Interviewer: A tyrosine in a loop is the landmark of this site on a protein-tyrosine-phosphatase from Chromatiaceae.

The target sequence is: MFDKILILCTANICRSPLAEVAMRKALKDSDRHAQTRSAGINALVGHPADPDAQTIASRHGMDLSDHRAVQVDRDLLHWANLILVMEDAHRAELRSRDPDSSGKVLLLGHWVQSQIPDPYLQGLDMFEQTMTLIQRSVACWIERI

The starting design, a 63-residue minibinder, is: MSEEKFKRMIERYRTLFKGDFKEHFKFLQKSGIISESDVDLIIDLMEKHGEYEALKQLKEYLQ

This is the structural model for those sequences.
Amino acid sequence: MFDKILILCTANICRSPLAEVAMRKALKDSDRHAQTRSAGINALVGHPADPDAQTIASRHGMDLSDHRAVQVDRDLLHWANLILVMEDAHRAELRSRDPDSSGKVLLLGHWVQSQIPDPYLQGLDMFEQTMTLIQRSVACWIERI
Amino acid sequence: MSEEKFKRMIERYRTLFKGDFKEHFKFLQKSGIISESDVDLIIDLMEKHGEYEALKQLKEYLQ
Repeated sequence: MFDKILILCTANICRSPLAEVAMRKALKDSDRHAQTRSAGINALVGHPADPDAQTIASRHGMDLSDHRAVQVDRDLLHWANLILVMEDAHRAELRSRDPDSSGKVLLLGHWVQSQIPDPYLQGLDMFEQTMTLIQRSVACWIERI
Repeated sequence: MSEEKFKRMIERYRTLFKGDFKEHFKFLQKSGIISESDVDLIIDLMEKHGEYEALKQLKEYLQ
């Protein structure tokens, strides 16, 4: 049903790159055929993933070394049939920028009743906690899509 | 700002932002880590005193 998944955070260097590779792996492991992409609401366009994000992805068997941040636009929002965001503020910002997409915007942490806090500059322990929460959230989404 | 957080900030400045002082501090401002007036102050310090002294002043100012 949901085969075009867009995952957003603010800059597209910490949370959404981790969530993208986590979702892609979970979909593959569940033999699901869905496309997963990530972008930033205010992206550091062209920047690689944060060094701590890359370290944490690698610890979990995933590779972000080729990631480059992308700015979300209307084409990308309309491409997606499910848009997953980290925080309520992200959902409010998207509702303001593109009201037509608001009906398909949900929190990544919806099913675990949590937002995904920004780990930027907080250190590897915080990135690991963030990754754990992302993976729990993704596991719940796999069961529903 | 803790010393460890400041060290991580300097590392990102050098590596992720490739020493682009203005781009880095604009990002910190947009992320809510520093204020818009802090960005103006830091840019002024960098232009007048150079990178090392500006970053040193920033650490003390934001504590």

What kind of evidence are we discussing?

Designer: Every structure and binding effect here is a prediction, and nothing is measured.

Interviewer: What happens with Phe27Glu, in the binder's second helix?

Designer: Computed binding goes down. The edit trades an aromatic ring for a negative charge, but neither the start nor the mutant has a reliable placement on the target, so contacts cannot explain the drop.

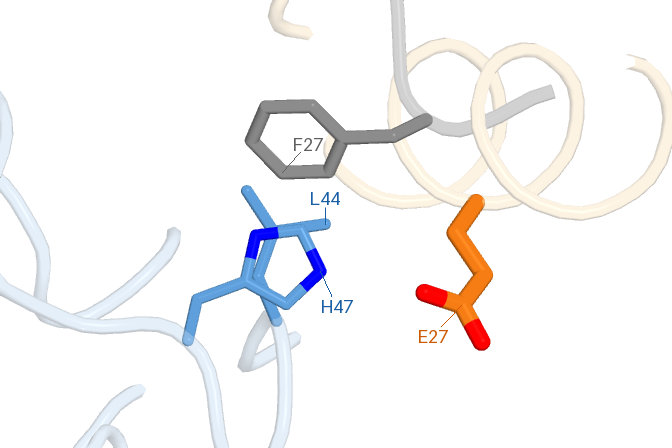
Phe27Glu near target Leu44 and His47, with the old binder laid onto the new pose, the old side chain gray, the new one orange and target residues blue. Throughout, dashed lines are the polar contacts of just the one model drawn; the text goes by what most predictions agree on, which may be fewer bonds.

Interviewer: And next door, Leu28Phe?

Designer: It is computed to be unfavorable against the start. The side chain stays hydrophobic while becoming larger and flatter. With the pose still uncertain, I can't point to a particular clash.

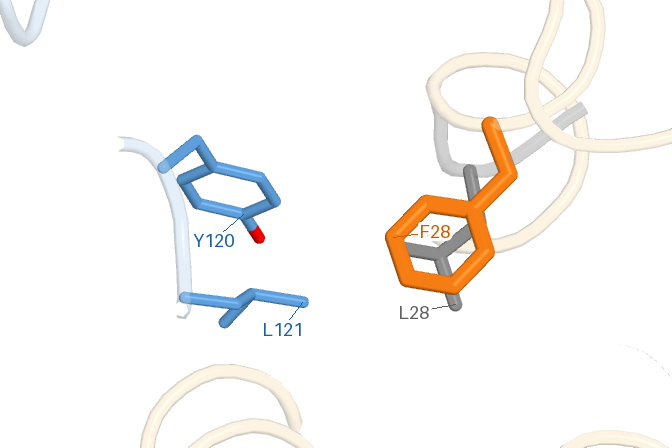
Leu28Phe, shown with target Tyr120 and Leu121.

Interviewer: How does Phe17His fare, in a binder loop?

Designer: Computed binding goes down here too. Histidine keeps a ring but makes it smaller and more polar. The mutant offers no dependable contacts to interpret.

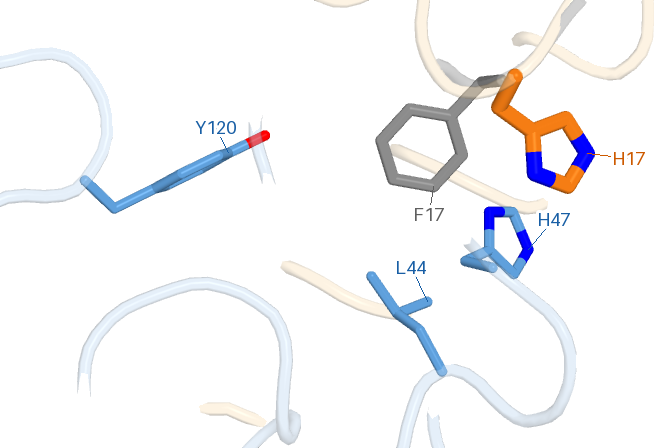
Phe17His with target Leu44, His47 and Tyr120.

Interviewer: Back in the second helix, what about Phe27Tyr?

Designer: That is computed to be unfavorable, though it only adds a hydroxyl. Since glutamate also loses here, the position may prefer a nonpolar side chain, but there is no settled pose to support that inference.

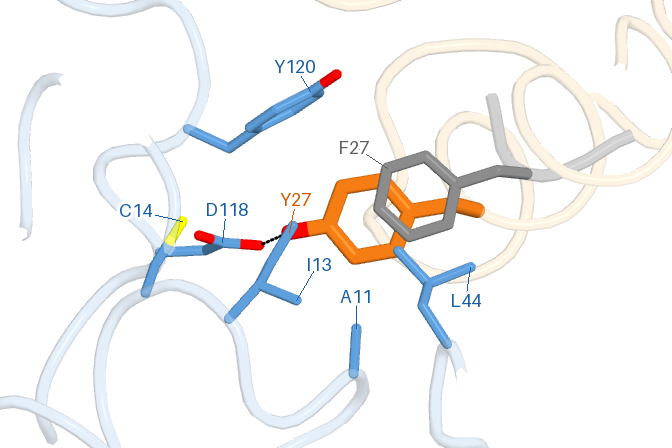
Phe27Tyr among target Ala11, Ile13, Cys14, Leu44, Asp118 and Tyr120.

Interviewer: What does Arg12Glu do in the first helix?

Designer: It sends computed binding down. A long, positive side chain becomes a shorter, negative one. Charge could matter, although neither version docks clearly enough to identify a partner.

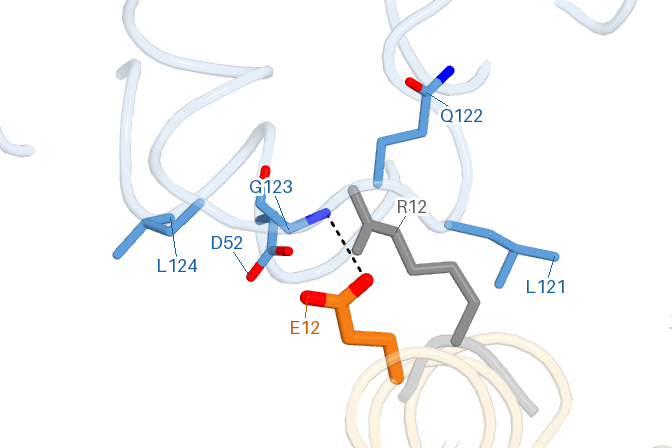
Arg12Glu, with the old binder laid onto the new pose, beside target Asp52, Leu121, Gln122, Gly123 and Leu124.

Interviewer: And Arg8Lys, one turn earlier?

Designer: Computed binding goes down relative to the start. Lysine keeps the charge but lacks arginine's flat guanidinium group, a versatile hydrogen bond donor. The placement remains unresolved, and so does the cause.

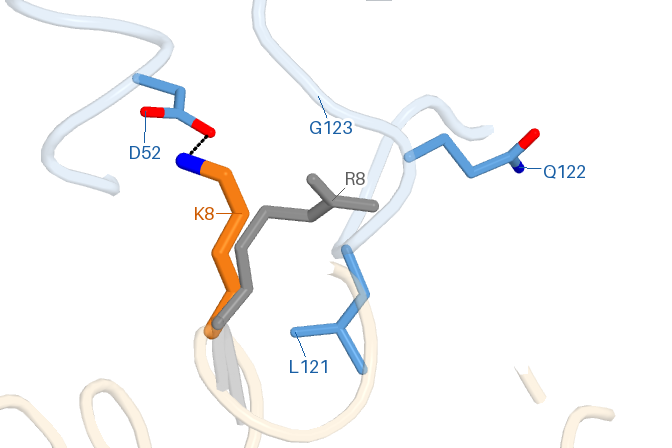
Arg8Lys with target Asp52, Leu121, Gln122 and Gly123.

Interviewer: What about Arg8Tyr at the same position?

Designer: This mutant is also computed to be unfavorable. It exchanges the charge for an aromatic ring. Together with the lysine result, that suggests something particular to arginine is useful, though no trustworthy contacts show what.

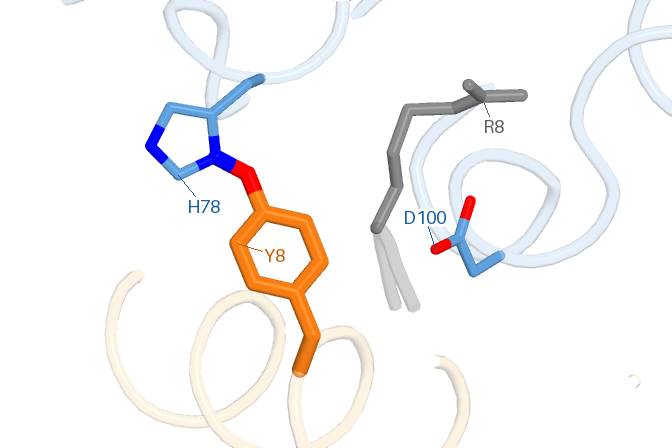
Arg8Tyr, with the old binder laid onto the new pose, near target His78 and Asp100.

Interviewer: How does Lys5Pro come out?

Designer: Computed binding goes down. Proline lacks the backbone amide hydrogen and could disturb the beginning of the first helix, and the lysine's charge is lost too. That is general chemistry, as the pose is still doubtful.

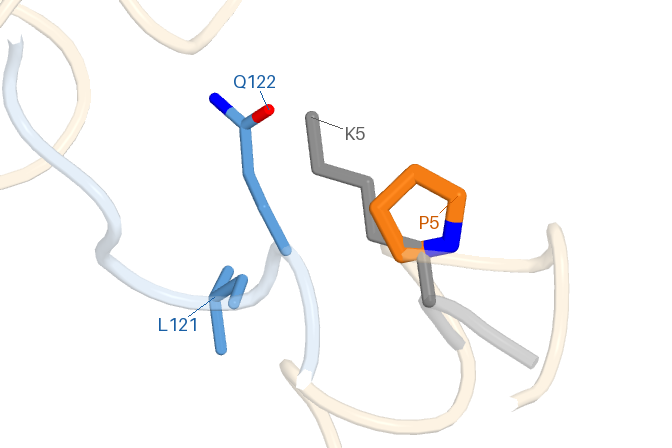
Lys5Pro beside target Leu121 and Gln122.

Interviewer: And Met9Ile, in that same helix?

Designer: It is computed to be unfavorable, so the start remains the running best. Isoleucine branches near the backbone and may fit less easily than flexible methionine, but there is no clear interface to check this against.

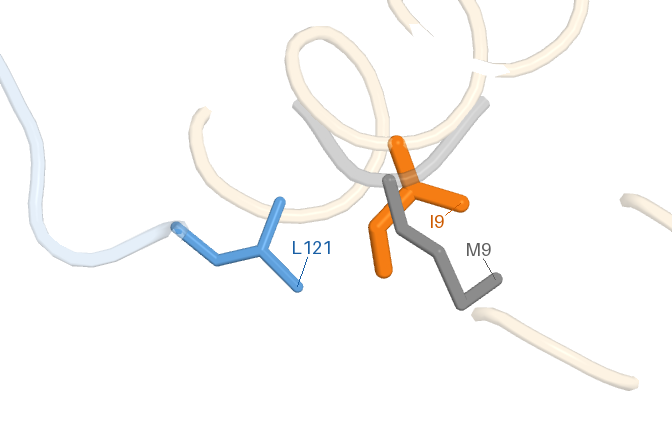
Met9Ile with target Leu121.

Interviewer: What happens with Leu16Met, at the end of the first helix?

Designer: Computed binding goes up, and this mutant becomes the running best. Where the start has no reliable placement, this binder has a defined one. Its Met16 rests against target Ile13, His47, Asp50 and Pro51, with a backbone hydrogen bond to His47. My inference is that an unbranched, flexible side chain follows this partly polar surface better than leucine does.

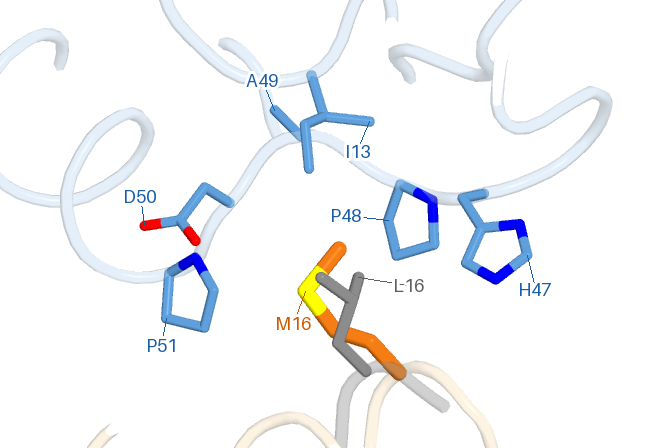
Leu16Met with target Ile13, His47, Pro48, Ala49, Asp50 and Pro51.

Interviewer: With Leu16Met carried forward, what does Arg12Ile do?

Designer: Computed binding goes down sharply. In the running best, binder Arg12 forms salt bridges with target Asp50 and Asp52 and lies against Pro51, Tyr120 and Leu121. With isoleucine, the defined pose is gone. Arginine seems to supply both a positive tip for the acids and a long stem for packing, which would also account for the earlier glutamate result.

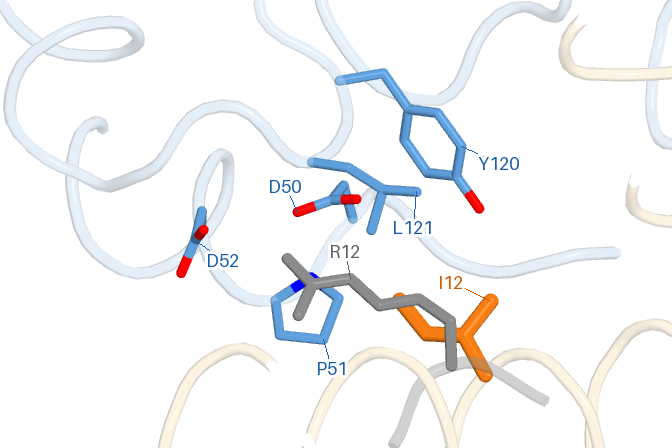
Arg12Ile among target Asp50, Pro51, Asp52, Tyr120 and Leu121.

Interviewer: And Arg8Phe on that same running best?

Designer: It is computed to be strongly unfavorable. Binder Arg8 hydrogen bonds to the backbone of target Leu121 and nestles against Leu121 and Gly123, whereas the mutant can no longer be placed with confidence. A phenylalanine side chain cannot make that bond. Since lysine and tyrosine also lose, arginine's particular reach and donor geometry probably matter.

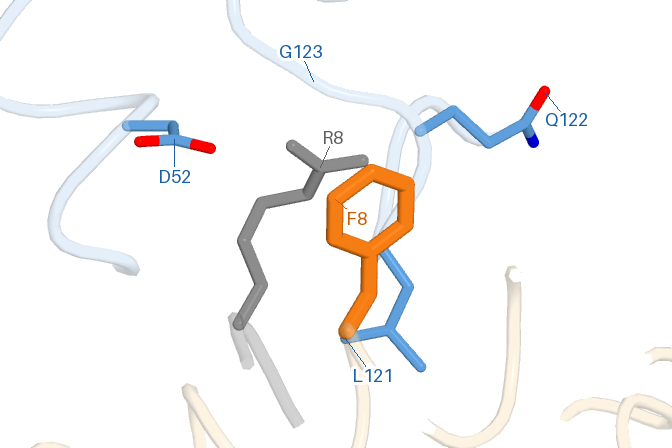
Arg8Phe beside target Asp52, Leu121, Gln122 and Gly123.

Interviewer: What about Gln29Leu, in the second helix?

Designer: Computed binding goes up by a large margin, and the edit joins Leu16Met in the running best. Neither glutamine nor leucine here keeps a lasting contact with the target. The gains appear elsewhere: binder His24 hydrogen bonds to target Tyr120, binder Leu28 leans on that tyrosine, and binder Lys30 meets target Asn42. Leucine favors helices, so it may steady or reposition this one, but that explanation is indirect.

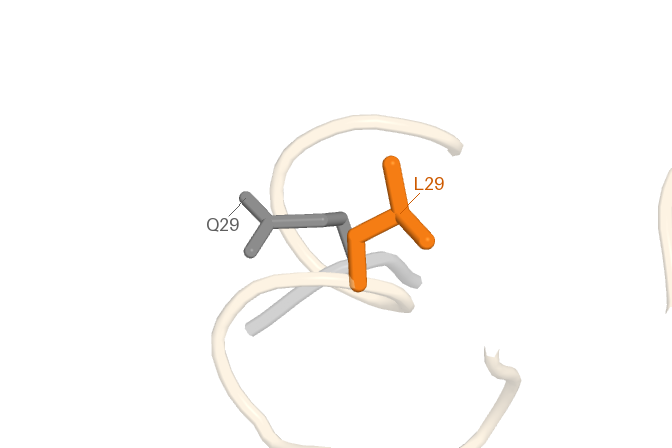
Gln29Leu, with no target residue close enough to be drawn.

Interviewer: How does His24Tyr fare in the same helix?

Designer: It is computed to be favorable and is carried into the running best. Both side chains hydrogen bond to target Tyr120, while binder Leu28 loses its contact with that residue. The longer tyrosine may make the bond with better geometry, but the contacts alone don't explain the gain.

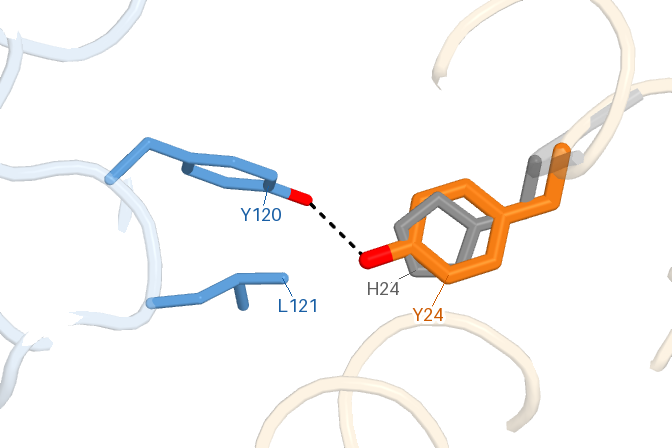
His24Tyr with target Tyr120 and Leu121.

Interviewer: And Ile10Met, in the first helix?

Designer: Computed binding is essentially unchanged, so the running best keeps isoleucine. Neither side chain engages the target consistently, and swapping one hydrophobic residue for another appears to be tolerated here.

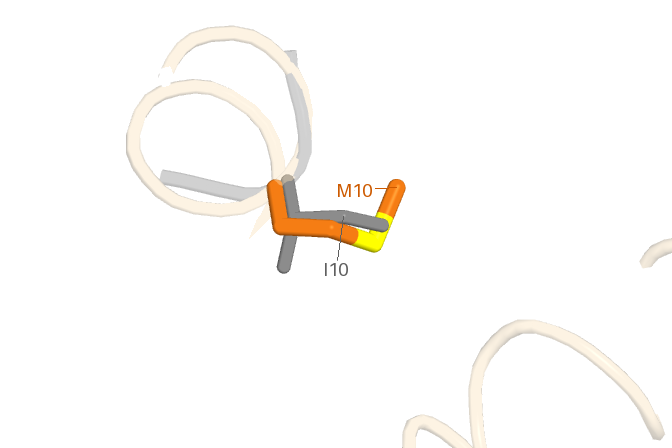
Ile10Met, with no target residue near enough to show.

Interviewer: What does Phe17Leu do in the loop?

Designer: Computed binding goes down steeply, and the edit is left behind. Binder Phe17 sits against target Leu44 and His47, while leucine only grazes His47. Binder Phe27 also loses target Tyr120, and binder Lys30 loses target Asn42. Binder Met16 regains a backbone hydrogen bond to target His47, absent from the running best, but that does not compensate. With histidine also losing here, I infer that a large nonpolar ring both covers this patch and helps hold the second helix in place.

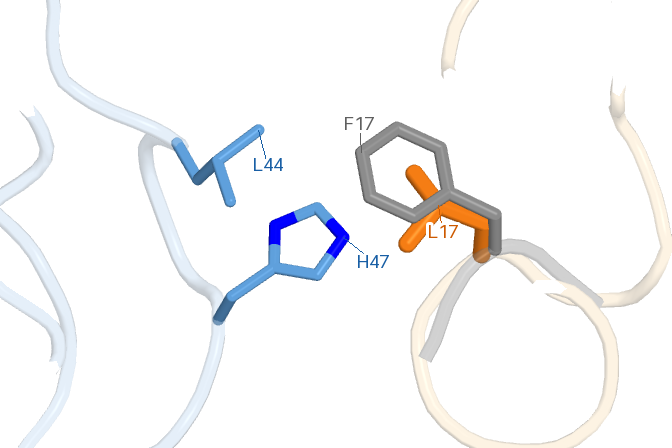
Phe17Leu beside target Leu44 and His47.

Interviewer: Which design is best overall?

Designer: Leu16Met/His24Tyr/Gln29Leu, whose computed binding is far above the start's and whose interface is confidently predicted.

Its sequence is: MSEEKFKRMIERYRTMFKGDFKEYFKFLLKSGIISESDVDLIIDLMEKHGEYEALKQLKEYLQ

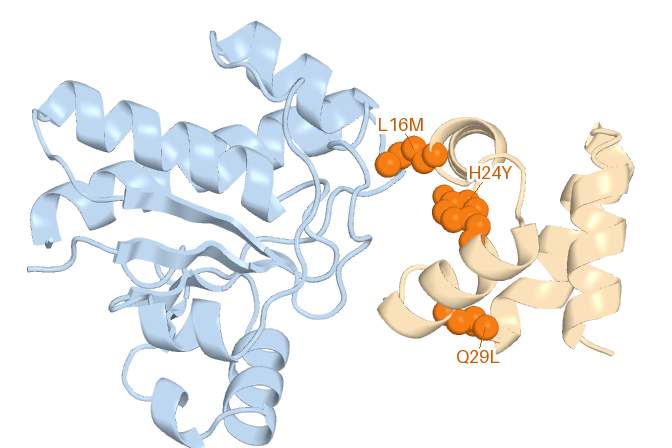
The whole final complex, with the target pale blue, the binder pale orange and the Leu16Met/His24Tyr/Gln29Leu side chains as orange spheres.

Interviewer: So what does this target want from a binder?

Designer: Along the first helix, the predictions favor arginine at binder position 12, pairing with target Asp50 and Asp52, and at position 8, reaching the backbone of target Leu121. Binder Lys5 and Met9 also lie against that leucine. Further along, they favor a flexible methionine at position 16, against target His47 and Asp50, and phenylalanine at 17, over target Leu44 and His47.

Around target Tyr120, the favored arrangement has binder Tyr24 supplying a hydrogen bond, with binder Phe27 and Ile33 supplying nonpolar packing. That phenylalanine also reaches target Ala11 and Leu44, and binder Lys30 rests on target Asn42. Leucine is favored over glutamine at binder position 29, even without a steady target contact of its own.

The predictions argue most strongly against making either interface arginine hydrophobic or trimming binder Phe17 to leucine. With less structural support, they also disfavor lysine or tyrosine at binder position 8, glutamate at 12, the polar replacements at 17 and 27, proline at 5, isoleucine at 9 and phenylalanine at 28. What they favor is arginine facing the target's acids and loop backbone, with closely fitting aromatic and nonpolar side chains alongside.